# Mutating a minibinder against a TetR/AcrR regulator

The target is a TetR/AcrR family transcriptional regulator from Rhizobiaceae.

Target sequence: MDGSANNPATGKSARPRGRPKVSSDEDKRAQIVDAARKIFVEYGYAGTTTALVARVCNVSKQTLYKLFTSKEDLFTAVVIAHRKMMLDLPRPEEENLSISEVLQAIFMTDIDEAEDDERAAFIQLVMRESGQFPELREVLHNEGMIKSRQMLADWLSSQQERGRLSIDDTESGARMLMDMIFGGMGPPEGRSKAWPDRQARRLHLQRCLTIFARGVGAK

Starting binder: SQEEIDRWFERALEDAYRRYRRLLRRARRGEISASDARYLFQSRLYQILWRYASLLDPLRARR

All structures and binding outcomes here come from computational prediction, not from measurement.

## Design 1: S43->W

With S43->W, the binder likely binds better than the starting design. The serine, on the binder's second helix, only grazes target R201. Tryptophan reaches target I181, F182 and L205 and lies against R201, so the gain plausibly comes from covering a mostly hydrophobic patch that serine leaves open. This becomes the current lead.

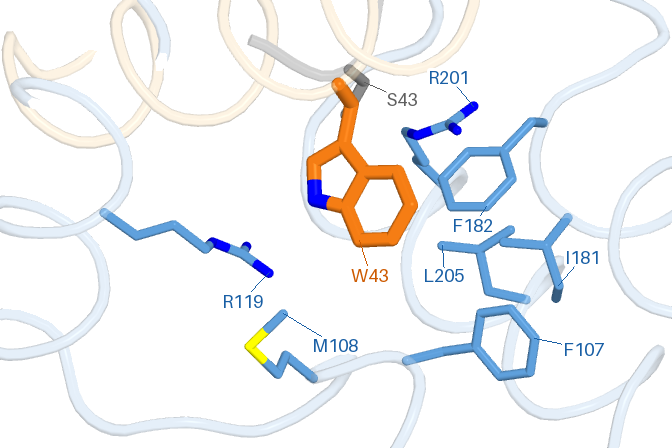
S43->W near target I181, F182, R201 and L205, with the old side chain gray, the new one orange and target residues blue. In every panel, a dashed line is a polar contact in that particular model; some don't hold up in repeat predictions, and the text doesn't count them.

## Design 2: L49->P

The prediction for L49->P is weaker binding than the current lead. Both side chains meet target M127, L140 and M145. But proline lacks the backbone hydrogen that a helix relies on, so it may distort the binder's main binding helix. Leucine stays.

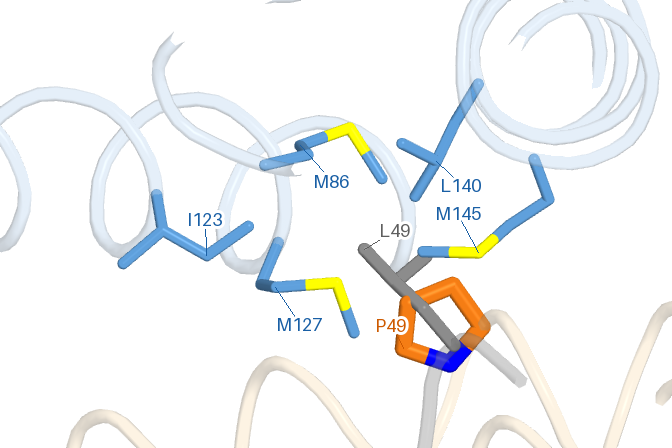
L49->P beside target M127, L140 and M145.

## Design 3: Y46->K

Once Y46->K is introduced, the modelled interaction weakens sharply. The tyrosine nestles among target M86, R119, I123, M145 and F182, while the lysine version cannot be placed reliably on the target. A positive charge probably fits badly in a greasy pocket bordered by arginine. The mutation is dropped.

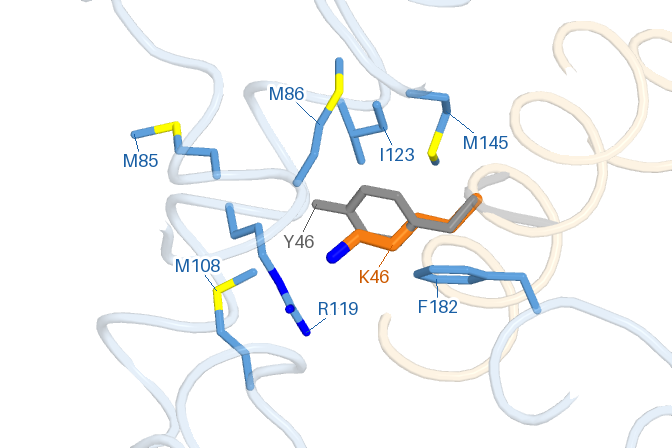
Y46->K, overlaid on the earlier design's pose, among target M86, R119, I123, M145 and F182.

## Design 4: Y17->D

For Y17->D, the predicted outcome is essentially no change in affinity. This first-helix tyrosine only brushes target Q124 and R128, and aspartate makes no lasting contact, so there seems little to lose. The current lead keeps Y17.

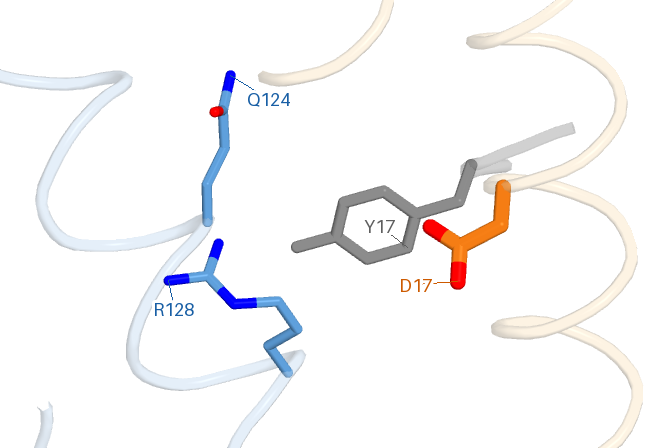
Y17->D near target Q124 and R128.

## Design 5: Q47->V

The computed call on Q47->V is strongly unfavorable. Both residues touch target F182, but elsewhere binder Q42 loses its hydrogen bond to target R119, and binder R60 its salt bridge to target E138. Short, branched valine may suit this helical site less than a long polar side chain, though the local contact does not explain so large a drop. Glutamine stays.

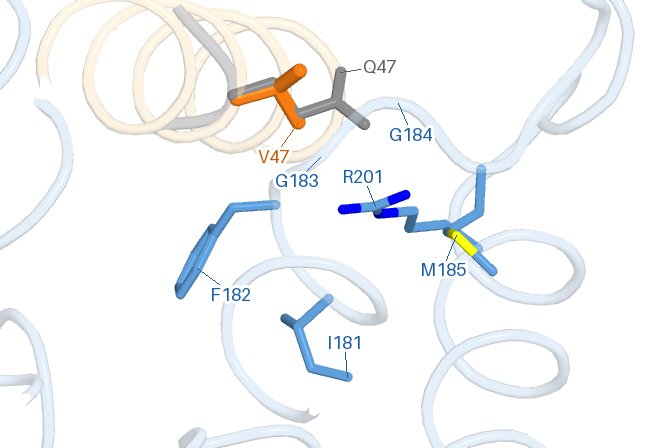
Q47->V near target F182, G184 and R201.

## Design 6: Y39->W + R51->L

Under Y39->W + R51->L, predicted binding is impaired. Tryptophan rests against target R198 and R201 as tyrosine does, and leucine finds target M185 where arginine has no stable partner. However, binder L40, Q42 and Y46 lose contacts with target W195, R119 and M145, respectively. Either mutation could be responsible, and neither is kept.

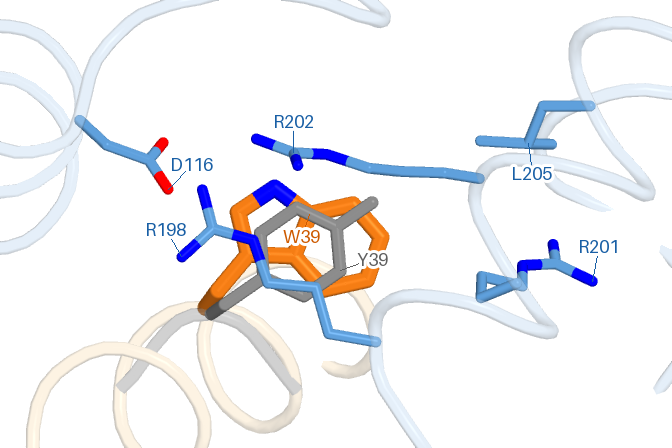
Y39->W beside target R198 and R201.

## Design 7: F41->W + L45->R + Y46->W

F41->W + L45->R + Y46->W likely makes a far poorer binder than the current lead. Originally, binder F41 touches target Q124, binder L45 covers target I123, Q124 and M127, and binder Y46 fills its pocket. The triple mutant has no dependable binding position. Buried charge and crowding are both plausible causes, and all three mutations are discarded.

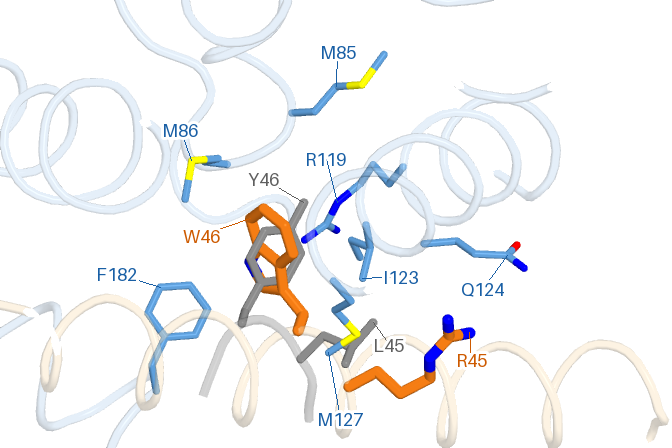
Y46->W and L45->R near target M86, I123, Q124, M127 and F182.

## Design 8: F9->P + F41->Y

With F9->P + F41->Y, binding is predicted to weaken. Proline gives up phenylalanine's contacts with target M127, S130 and R137, and binder D6 and E10 lose their salt bridges to that arginine. Binder residue 41 switches from target Q124 to W195. A disturbed first helix could explain the loss, but the two mutations are not separated. The current lead stands.

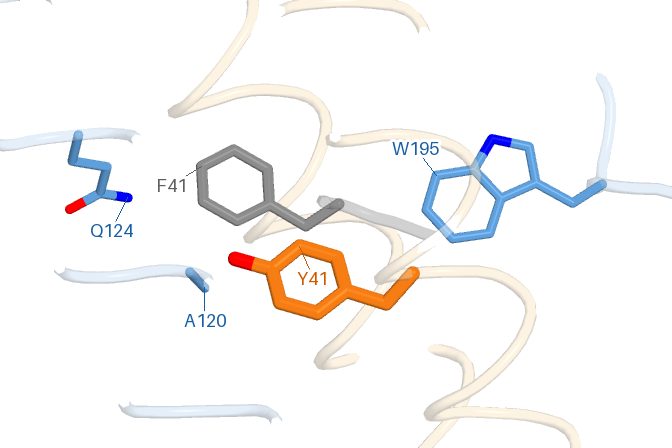
F41->Y near target Q124 and W195.

## Design 9: L45->I + A53->S

Introducing L45->I + A53->S strengthens the modelled interaction. Isoleucine keeps leucine's contacts with target I123 and M127 but not Q124. Where alanine only skims the surface, serine hydrogen-bonds to target H141 and touches M145. Binder Y17 and F41 also settle against target M127. The new hydrogen bond is an appealing explanation, though the gain belongs to the pair, and both enter the current lead.

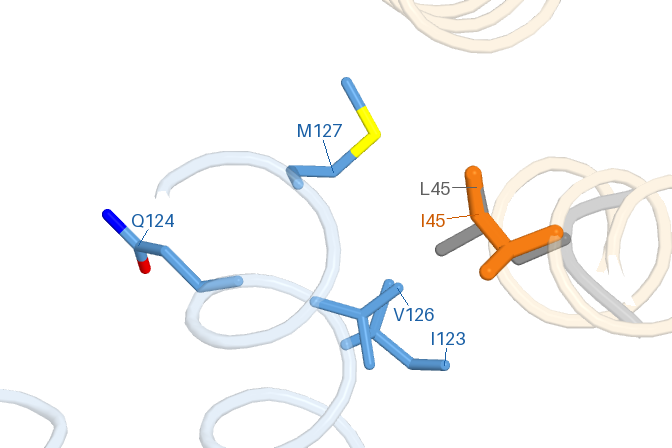
L45->I beside target I123, Q124 and M127.

## Design 10: I32->M + Y52->Q

The predicted result of I32->M + Y52->Q is a large loss of affinity. Binder position 32, in the loop, stays clear of the target either way. Tyrosine 52 lies against target R137 and hydrogen-bonds to it, whereas glutamine hardly reaches it, and binder D6 loses its salt bridge there too. That points toward the missing ring without excluding an effect from the loop. Both mutations are dropped.

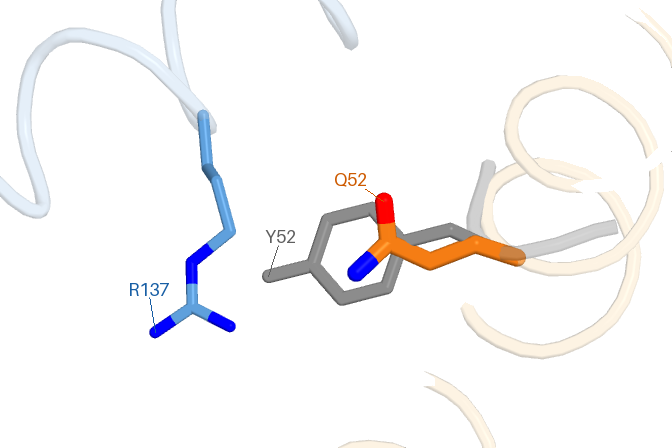
Y52->Q beside target R137.

## Design 11: D36->Y

D36->Y comes out unfavorable for predicted binding. The aspartate, early in the second helix, forms a salt bridge with target R198. Tyrosine instead hydrogen-bonds to the backbone of target W195 and D197 and touches P196, D197 and R198. These loop contacts apparently do not make up for the lost charge pair, so D36 remains.

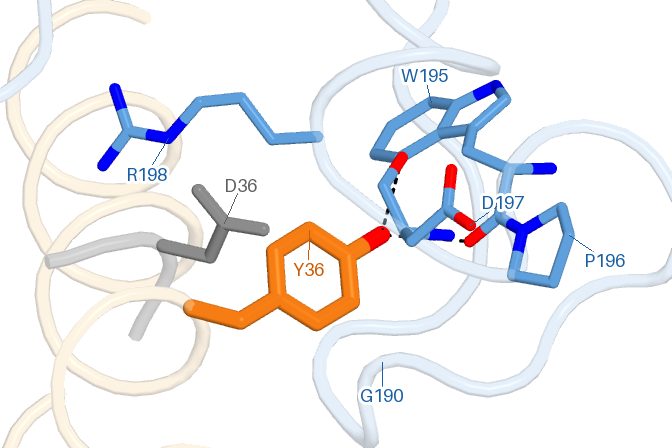
D36->Y near target W195, P196, D197 and R198.

## Design 12: R19->S

Predicted binding is preserved under R19->S. The first-helix arginine makes only glancing contact with target P187 and K193, and serine makes none that persists. This side chain seems to contribute little, and the current lead is unchanged.

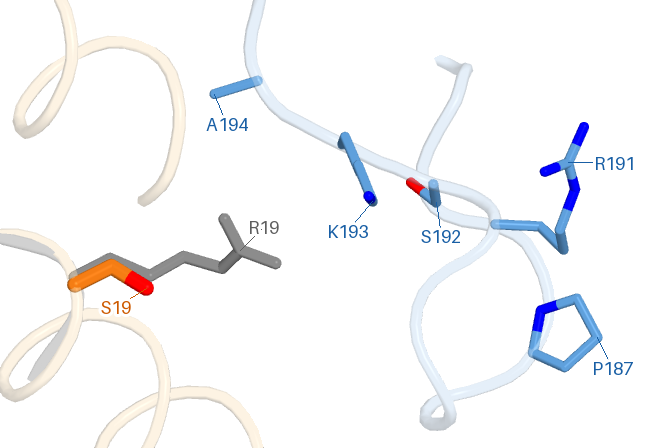
R19->S near target P187 and K193.

## Design 13: L13->Y

L13->Y likely gives a poorer binder than the current lead. Tyrosine keeps leucine's contact with target M127 and adds R128. Binder F9 regains M127, but binder Y17 and F41 both lose it, suggesting that the larger ring rearranges the packing around this methionine. Leucine is retained.

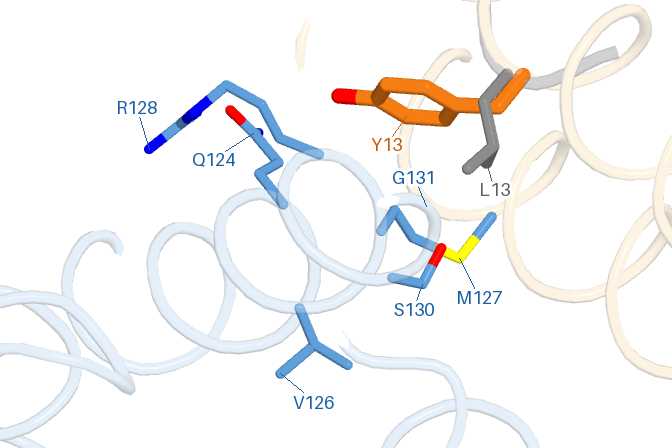
L13->Y beside target M127 and R128.

## Design 14: F9->N

For F9->N, the prediction is much weaker binding. Phenylalanine lies against target S130 and R137, while asparagine only just reaches R137. A small polar group probably cannot replace the ring's broad surface, which also fits the loss in design 8. F9 stays.

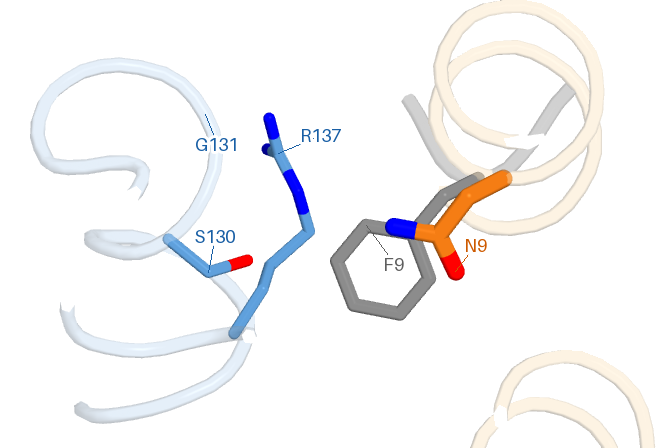
F9->N near target S130 and R137.

## Design 15: R19->N + R44->M

Once R19->N + R44->M is introduced, the modelled interaction becomes far weaker. Binder R19 sits lightly on target P187 and K193, and binder R44 on target G186, yet the double mutant finds no convincing docked position. Such faint contacts do not explain the result. Serine's tolerance at 19 casts suspicion on R44->M, though asparagine may behave differently. Neither is kept.

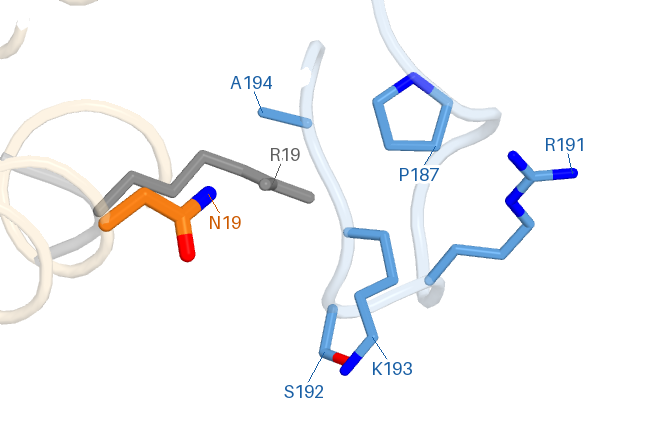
R19->N, overlaid on the earlier design's pose, near target P187 and K193.

## Design 16: R38->E

R38->E leaves predicted affinity about the same. The second-helix arginine forms a salt bridge with target D116, whereas glutamate merely brushes target A120. That bridge appears dispensable, but with no gain, the current lead holds.

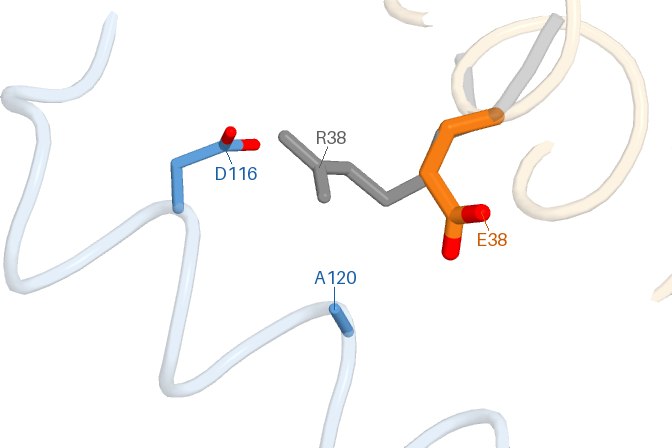
R38->E near target D116 and A120.

## Design 17: R38->E + I45->L + Q47->E

The computed call on R38->E + I45->L + Q47->E is favorable. Binder E38 trades the bridge to target D116 for contact with A120 and a hydrogen bond to Q124. The restored leucine at 45 touches target Q124 again, alongside I123 and M127. Binder E47 keeps glutamine's contact with target F182, adds G184 and forms a salt bridge with R201.

That charge pair is a plausible contributor, especially as R38->E alone is neutral, but no design isolates it. All three mutations are carried forward.

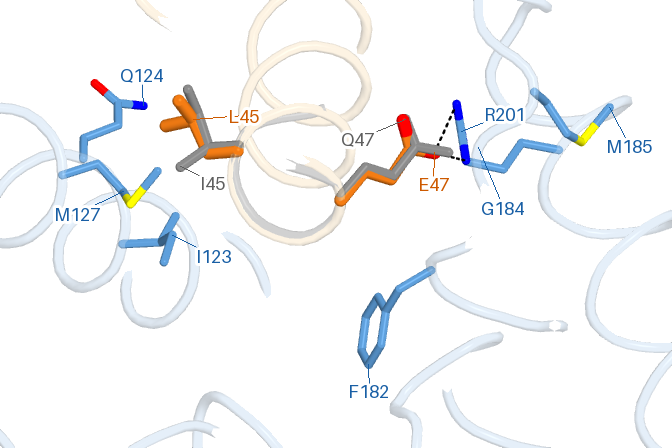
Q47->E and I45->L near target I123, Q124, M127, F182, G184 and R201.

## What this target wants

Design 17 is the best overall, predicted to bind far better than the start and with a confidently modelled interface. Its net changes are R38->E + S43->W + Q47->E + A53->S.

Final binder: SQEEIDRWFERALEDAYRRYRRLLRRARRGEISASDAEYLFQWRLYEILWRYSSLLDPLRARR

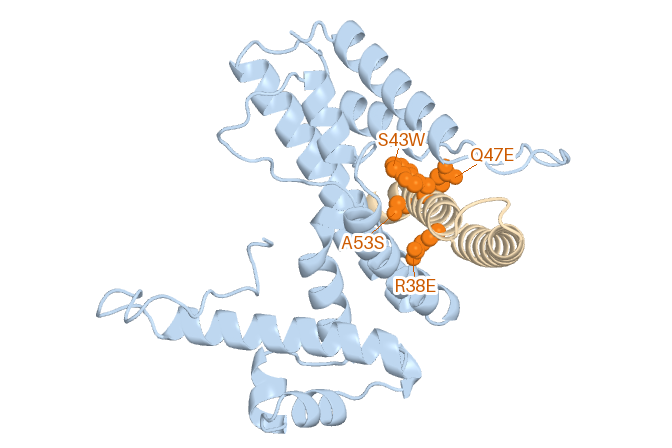
The final complex, with the target pale blue, the binder pale orange and side chains that differ from the start as orange spheres.

The predictions favor a hydrophobic core on the binder's second helix. That means tryptophan at 43 against target I181, F182 and L205, tyrosine at 46 in the pocket by target M86 and I123, and leucines at 45 and 49 against target M127. Isoleucine also appears workable at 45. Binder W50, never varied, lies against target M145, M178 and F182 and hydrogen-bonds to D179.

Around that core, they favor phenylalanine at 9 beside target R137, leucine at 13 against target M127, and aspartate at 36 paired with target R198. Evidence from combined mutations also supports tyrosine at 52 by target R137, glutamate at 47 facing target R201, and serine at 53 bonding to target H141. Binder positions 17, 19 and 38 each tolerate the one substitution tried alone.

The predictions disfavor proline within the helices, positive charge in the hydrophobic core, valine at 47 and loss of the ring at 9. Larger side chains are no guarantee either: tyrosine at 13 or 36 reaches new target residues yet lowers predicted binding.